User: A tyrosine on one of the target's helices lies in the middle of this binding site. The target is an HTH domain-containing protein from Bacillaceae, possibly just one domain of it, and the design is an 88-residue minibinder.

Target: MKKLTAYNADVQKYMQRNRLSTQKKYEIMDTMRKRVDDTNQSFESLFPSQSKRKGVMDHIVYMLSGNGICKISAETLASKADCSVRTVTDTVRALKQTGEILVAGLADGKNKYVFVLKTHPNFTIIMKEVFYLDT

Starting binder: SIEEEFKKLKKELEEVLTMPLSKKERKKVKEAIKVLKKFKKIYKKYSEEEVENILYFIEWLAVLADDNPFPEELGKKKLEKLYDKLAK

Predicted complex (target, then binder):
């Protein structure tokens, strides 16, 4: 299966006027927790309270609280959350495991994650416009 | 309203300070709050559209990931200069 990628310019279009909201962040996190706990997974086990992993997840969800897509390097996430890059990669693996966050890369840029929130109202249009996929 | 936008952004930046942040990132957010307070004193010199653009610019610099996505055609360089002046 091919790794999903996006062009920087396509992601950048969604970063303009990307108004982030801590209120929306908490709503998204609450929805994710309920959906994850409704499966054979445990949100608390994946993202323990007071852990650096929970901190990284917190930053990722915050960046998704606007338009539902963001791009950021592992190094920048580590700096923001005050943790190691290993903690960032572990967190991204855990987020992929939840099935709630789509994780892609950049086709024409530096090594950055591209995150998309699957439950965001923009998910279908993002998949079409950024990834050229009909969903 | 503009007054509601100032209040909303100030609250957002203060909430960001409660998140896990490195010392460097915490300093960036504190600087953005300082700039916001100073801009509130002079914002009436600007049009409503300009104020909205400046507030968005302040917000993005506080949470800037790797790139500043602010459009060059909306005066990115002019806003960088204003920001630096207010940050002093």

What surrounds that tyrosine?

Expert: It is target Tyr62, and the site around it includes Thr22, His59 and the basic residues Arg17, Arg19, Lys80 and Lys112. All structures and binding effects here are computed by a model, not measured.

User: The first mutant combines M19T and Y56E. Binder Met19, in a loop, rests on target Asp58, His59 and Tyr62, while binder Tyr56, in helix 3, lies against target Arg17 and hydrogen-bonds to the Met15 and Arg17 backbone. What happens?

Expert: Predicted affinity falls sharply, and no reliable binding pose emerges. Both replacements offer less nonpolar surface, which may be the cause.

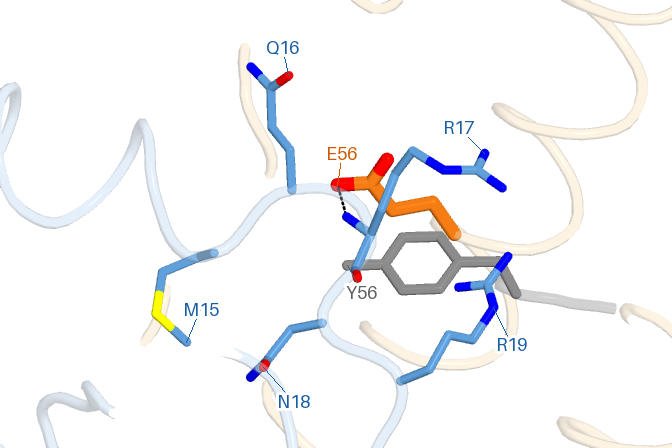
Y56E near target Met15, Arg17 and Arg19, with the old side chain gray, the new one orange and target residues blue. These views use one predicted model apiece and draw its polar contacts as dashes; only those that persist from model to model count as bonds in the text.

User: What about E12K with D66S? Binder Glu12, in helix 1, hydrogen-bonds to target Thr22 and Tyr62. Binder Asp66, in a loop, hydrogen-bonds to target Ser73 and Thr76 and pairs with Lys112.

Expert: This mutant underperforms in silico. Its placement is uncertain, but losing two carboxylates plausibly hurts at such a basic site.

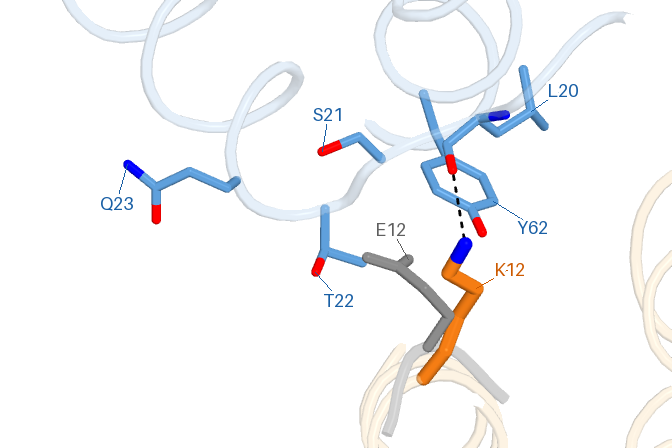
E12K beside target Ser21, Thr22 and Tyr62.

User: And E12S with P20S? Binder Pro20, in a loop, hydrogen-bonds through its backbone to target His59.

Expert: It ranks lower. Binder Ser20 keeps that bond and adds one to the target Ala81 backbone, but binder Ser12 only grazes target Thr22 and Tyr62. Losing the glutamate's hydrogen bonds may outweigh the gain.

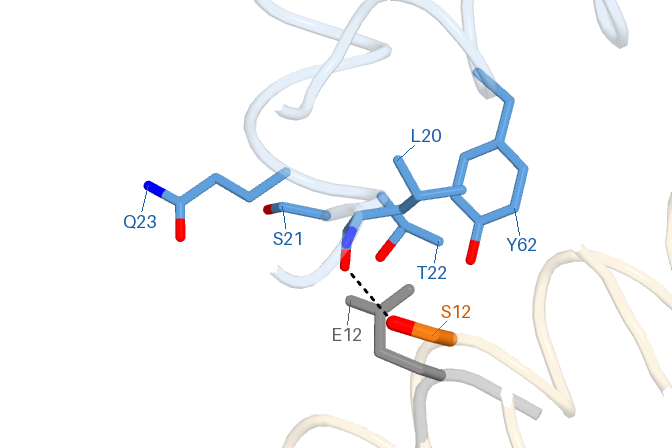
E12S with target Leu20, Thr22 and Tyr62.

User: How about E12D with E59Q? Binder Glu59, in helix 3, forms a salt bridge with target Arg19.

Expert: This is expected to enhance affinity greatly, and it becomes the current lead. Binder Asp12 retains the hydrogen bonds to target Thr22 and Tyr62. Binder Gln59 gives up the salt bridge, settles against target Leu20 and hydrogen-bonds to its backbone. A shorter acid and a neutral amide may fit more closely, though neither is tested alone.

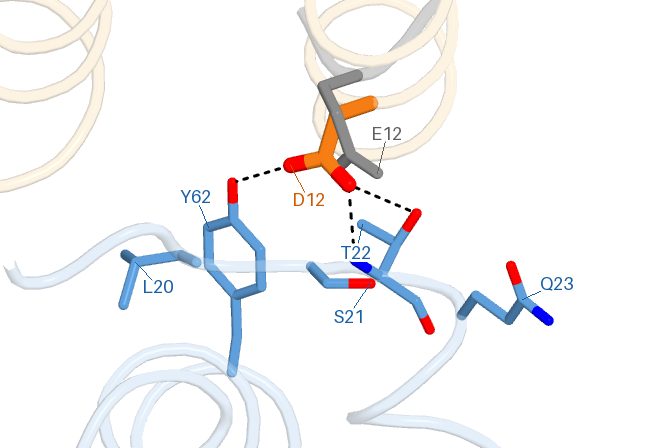
E12D next to target Ser21, Thr22 and Tyr62.

User: On that lead, what do D12L and D66F do? Binder Asp12 hydrogen-bonds to target Thr22 and Tyr62, and binder Asp66 to target Ser73 and Thr76.

Expert: The mutant is expected to be a far weaker binder, with no dependable pose. Neither hydrophobic side chain can accept hydrogen bonds, a likely explanation.

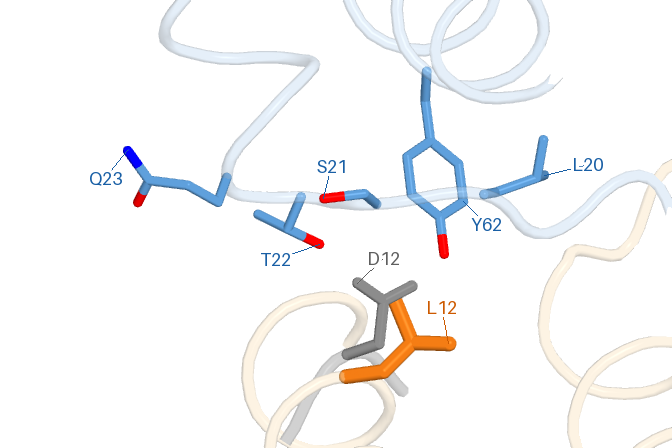
D12L alongside target Ser21, Thr22 and Tyr62.

User: Then E15I with V63Q? Binder Glu15, in helix 1, touches target Thr22 and hydrogen-bonds to Tyr26. Binder Val63, in helix 3, sits against target Tyr62.

Expert: It ranks much lower, and the model cannot place it confidently. Isoleucine cannot make the glutamate's hydrogen bond, and glutamine may suit the target's aromatic ring poorly.

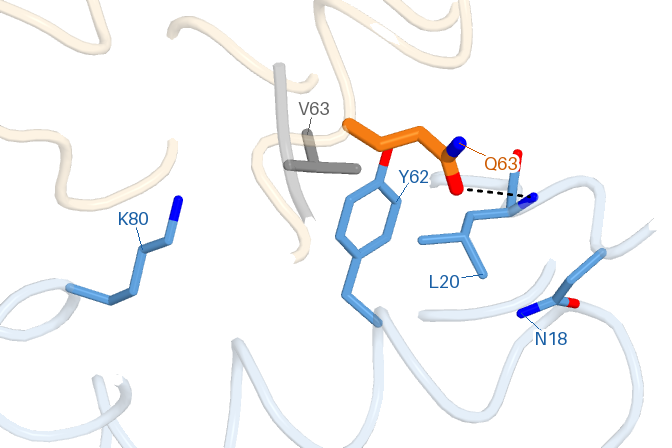
V63Q among target Leu20, Tyr62 and Lys80.

User: What about Q59Y and D66H, replacing the binder's glutamine at target Leu20 and its aspartate at target Ser73 and Thr76?

Expert: Predicted affinity falls. Binder Tyr59 keeps the bond to the target Leu20 backbone and leans on Arg19, but binder His66 merely brushes the target. Binder Asp12 also loses its bond to the target Thr22 backbone, so weakened polar anchoring seems likely.

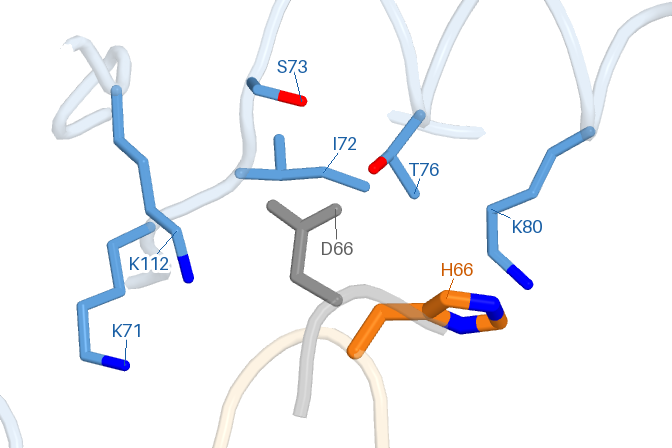
D66H facing target Ser73, Thr76 and Lys112.

User: Consider V16A, E52Q and Y56D. Binder Val16, in helix 1, contacts target Tyr62. In helix 3, binder Glu52 hardly reaches target Arg17, and binder Tyr56 lies along target Arg17 and Arg19.

Expert: The mutant underperforms badly in silico. Binder Gln52 gains a hydrogen bond and Asp56 a salt bridge, both to target Arg19. However, binder Ala16 has no lasting contact, and binder residues 19 to 21 lose their hold on target His59. The new polar bonds apparently cannot replace the lost packing.

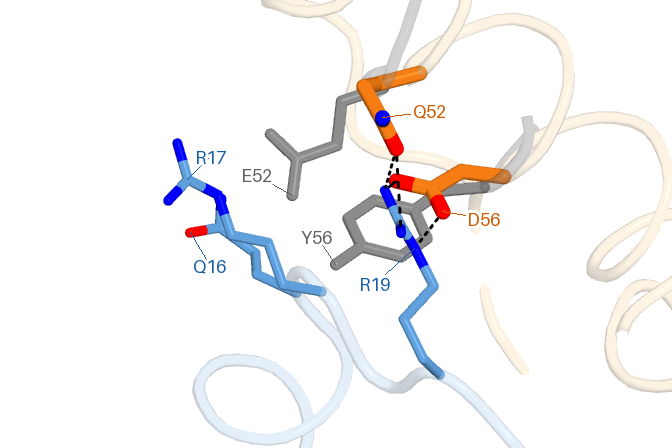
Y56D and E52Q near target Arg17 and Arg19.

User: And E5D with D66G? Binder Glu5, in helix 1, pairs with target Arg19, and binder Asp66 still bonds to target Ser73 and Thr76.

Expert: This is expected to reduce affinity. Binder Asp5 scarcely reaches the arginine, and Gly66 makes no stable contact. Either loss could be responsible, and glycine may also loosen the loop.

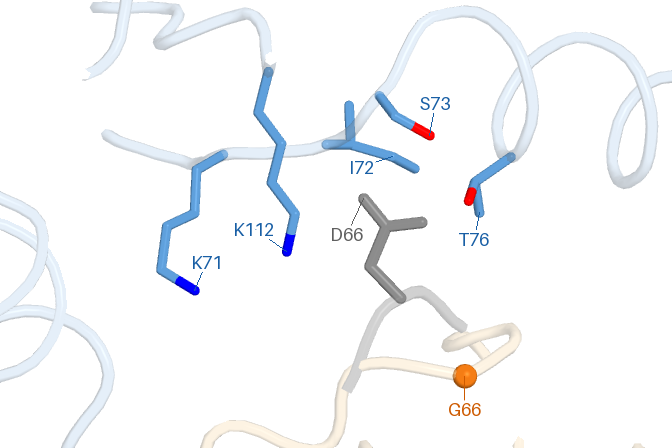
D66G with target Ser73, Thr76 and Lys112.

User: What of E15Y with I54M? Binder Glu15 touches target Thr22 and Tyr26, while binder Ile54, in helix 3, has no consistent target contact.

Expert: It outperforms the current lead in silico and replaces it. Binder Tyr15 spreads across target Thr22, Lys25, Tyr26 and Tyr62 and hydrogen-bonds to Lys25, while binder Met54 stays off the interface. A broad ring plausibly suits this partly aromatic patch, although an indirect contribution from the methionine remains possible.

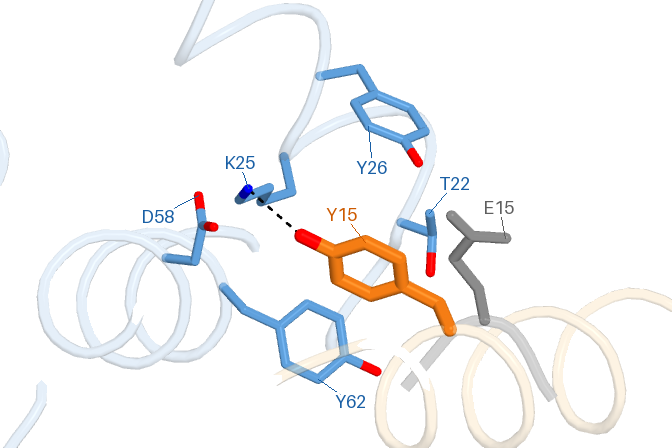
E15Y among target Thr22, Lys25, Tyr26 and Tyr62.

User: From there, how do Y15L, P20S and L64P fare? Besides that tyrosine, they replace binder Pro20, at target Gly55 and His59, and binder Leu64, which meets target Leu20 from helix 3.

Expert: The mutant is expected to be a weaker binder. Binder Leu15 touches only target Thr22. Binder Ser20 again bonds to the target Ala81 backbone, and binder Pro64 trades target Leu20 for a backbone bond to Lys80. Reduced packing is a likely cause, and proline may disturb the helix end.

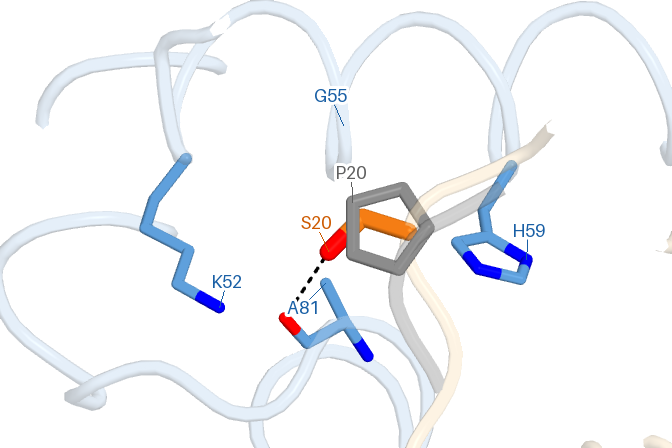
P20S near target Gly55, His59 and Ala81.

User: What about D12I, M19G and P71Q? Binder Asp12 bonds to target Thr22, binder Met19 covers target Asp58 and His59, and binder Pro71, in a loop, touches target Gln16.

Expert: Predicted affinity drops steeply, with no trustworthy pose. Hydrogen bonding, packing and loop rigidity could all suffer, and their effects cannot be separated.

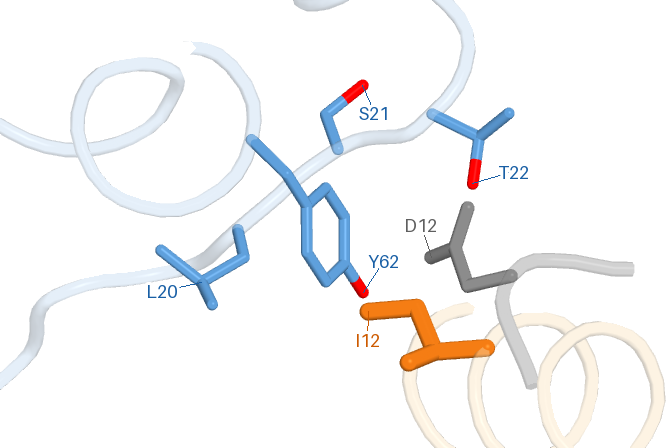
D12I beside target Ser21, Thr22 and Tyr62.

User: Suppose the substitutions are P20L and E25L. Binder Pro20 meets target Gly55 and His59, and binder Glu25, in helix 2, forms a salt bridge with target Lys80.

Expert: That ranks far lower. Leucine cannot keep the salt bridge, but without a credible pose the cause stays unclear.

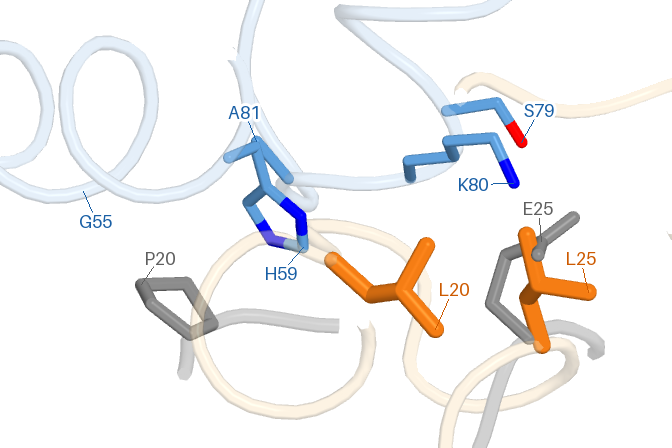
P20L and E25L laid onto the current lead's pose, near target Gly55, His59 and Lys80.

User: And D12Y with D67E? Binder Asp12 bonds to target Thr22, while binder Asp67, in a loop, contacts target Lys71, Ile72 and Thr76 and pairs with Lys112.

Expert: These are expected to reduce affinity greatly, and the binder's position is unresolved. Glutamate preserves the charge, so suspicion falls on the bulky tyrosine, though the extra length at binder position 67 could also matter.

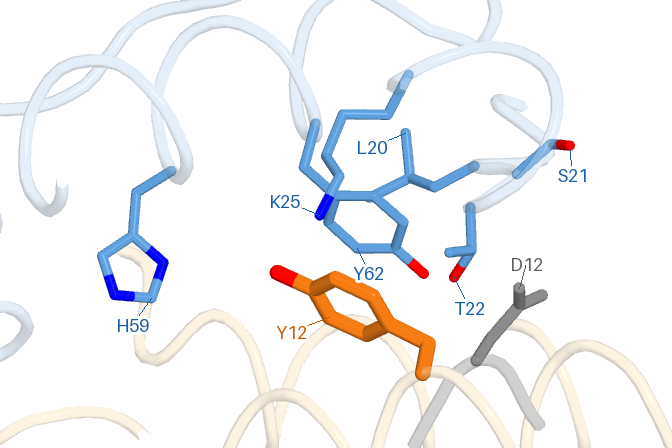
D12Y with target Thr22, Lys25 and Tyr62.

User: How about A62Q, P69N and E73H? Binder Ala62, in helix 3, grazes target Lys80. In the following loop, binder Pro69 rests on target Gln12, and binder Glu73 skims target Gln16 and Arg17.

Expert: The mutant underperforms by a wide margin in silico. Binder Gln62 and Asn69 make backbone hydrogen bonds to target Lys80 and Gln12 respectively, while binder His73 remains peripheral. Binder Tyr56 and Val63 lose hydrogen bonds, yet the contacts hardly explain so large a drop. Proline's rigidity may be missed.

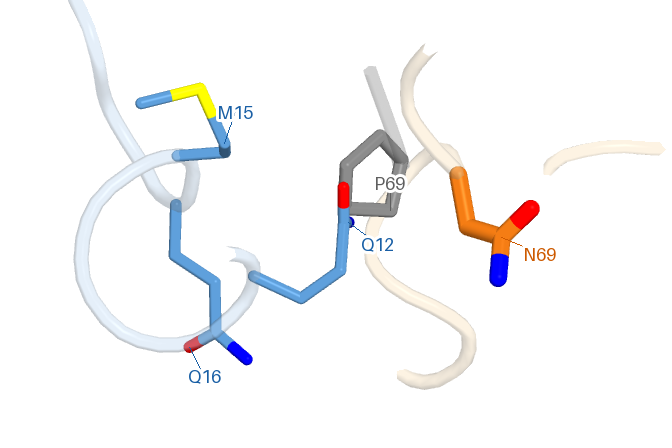
P69N near target Gln12, Met15 and Gln16.

User: What if A62Q comes with Q59V and P69L? Binder Gln59 hydrogen-bonds to target Arg19 and the Leu20 backbone, and binder Pro69 touches target Gln12.

Expert: It is expected to bind much more weakly, and no clear pose appears. Valine cannot reproduce the amide's bonds. This mutant also shares A62Q and the loss of binder Pro69 with the previous one, so either may contribute.

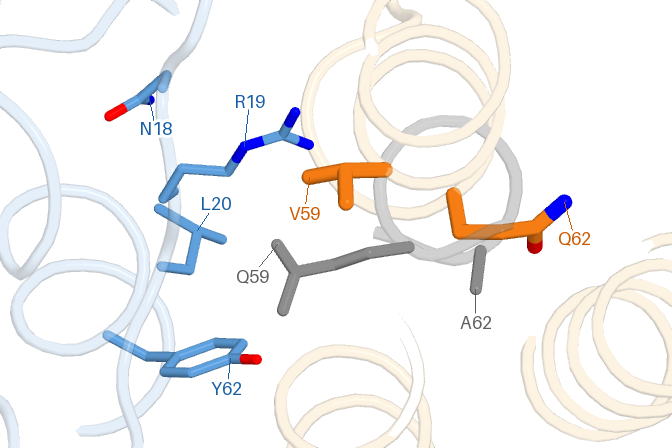
Q59V and A62Q with target Arg19, Leu20 and Tyr62.

User: What do E25S and L64I do? Binder Glu25 pairs with target Lys80, and binder Leu64 lies against target Leu20.

Expert: Predicted affinity is essentially unchanged, so the current lead stays. Binder Ile64 preserves the hydrophobic contact, while binder Ser25 barely reaches target Lys80. That salt bridge appears dispensable here.

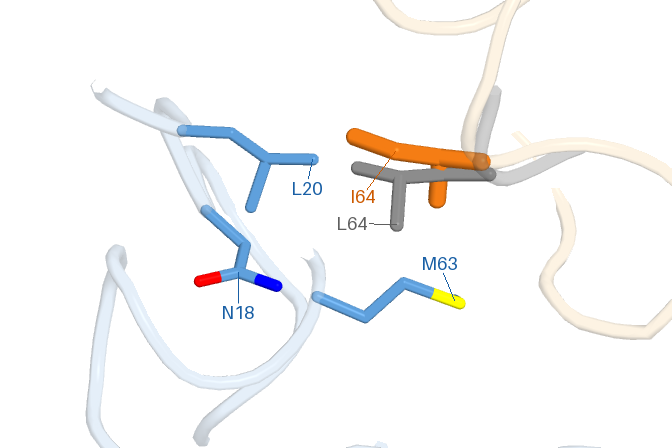
L64I beside target Asn18, Leu20 and Met63.

User: And P20L and E25L together with L61R? Binder Pro20 sits at target Gly55 and His59, binder Glu25 pairs with target Lys80, and binder Leu61, in helix 3, has no persistent target contact.

Expert: Predicted affinity rises, making this the current lead. Binder Leu20 nestles against target Lys52, Gly55 and Ala81 and keeps the backbone bond to His59, while binder Leu25 lies along target Lys80. The same leucines rank far lower without L61R, so that substitution makes the difference in this background. Binder Arg61 makes no steady target contact, so the contacts do not explain why; it may affect the binder's own structure.

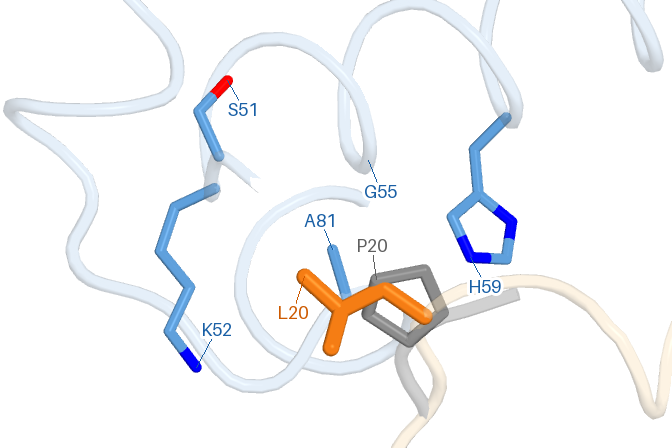
P20L among target Lys52, Gly55, His59 and Ala81.

User: Which design is best overall?

Expert: That last mutant, which carries E12D, E15Y, P20L, E25L, I54M, E59Q and L61R. It has a confidently modelled interface and is expected to be a far stronger binder than the starting design.

Final binder: SIEEEFKKLKKDLEYVLTMLLSKKLRKKVKEAIKVLKKFKKIYKKYSEEEVENMLYFIQWRAVLADDNPFPEELGKKKLEKLYDKLAK

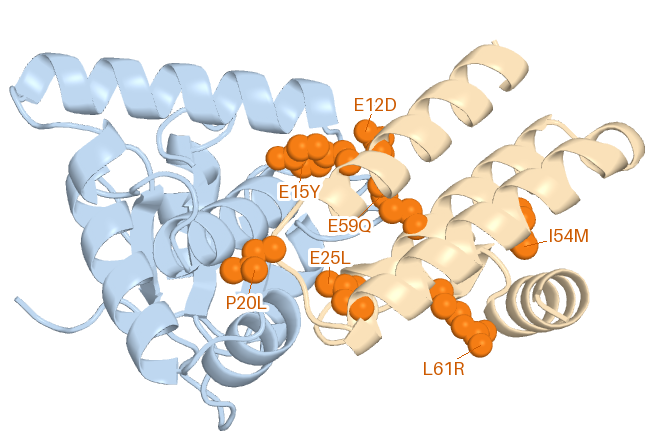
The final complex, with the target pale blue, the binder pale orange and side chains that differ from the start as orange spheres.

User: So what does this target want from a binder?

Expert: The predictions favor polar anchors combined with broad packing, though the substitutions come in groups, so most single-position preferences are inferences. Binder position 12 suits an acid, aspartate in the best design, bonded to target Thr22. An aromatic ring at binder position 15 covers target Lys25, Tyr26 and Tyr62, supported by binder Val16 on Tyr62 and binder Met19 on target Asp58 and His59.

Along the target's Arg17 to Leu20 loop, the favored binder residues are an aromatic Tyr56, a neutral polar Gln59 and an aliphatic side chain at 64. Binder Asp66 and Asp67 suit the region around target Thr76 and Lys112, and binder Pro69 is worth keeping at target Gln12. Leucines at binder positions 20 and 25 are favored only in the company of Arg61.

The predictions argue against removing the acids at binder positions 12 and 66, shrinking the side chains at 15, 16, 19 and 56, or trading packing for an extra salt bridge.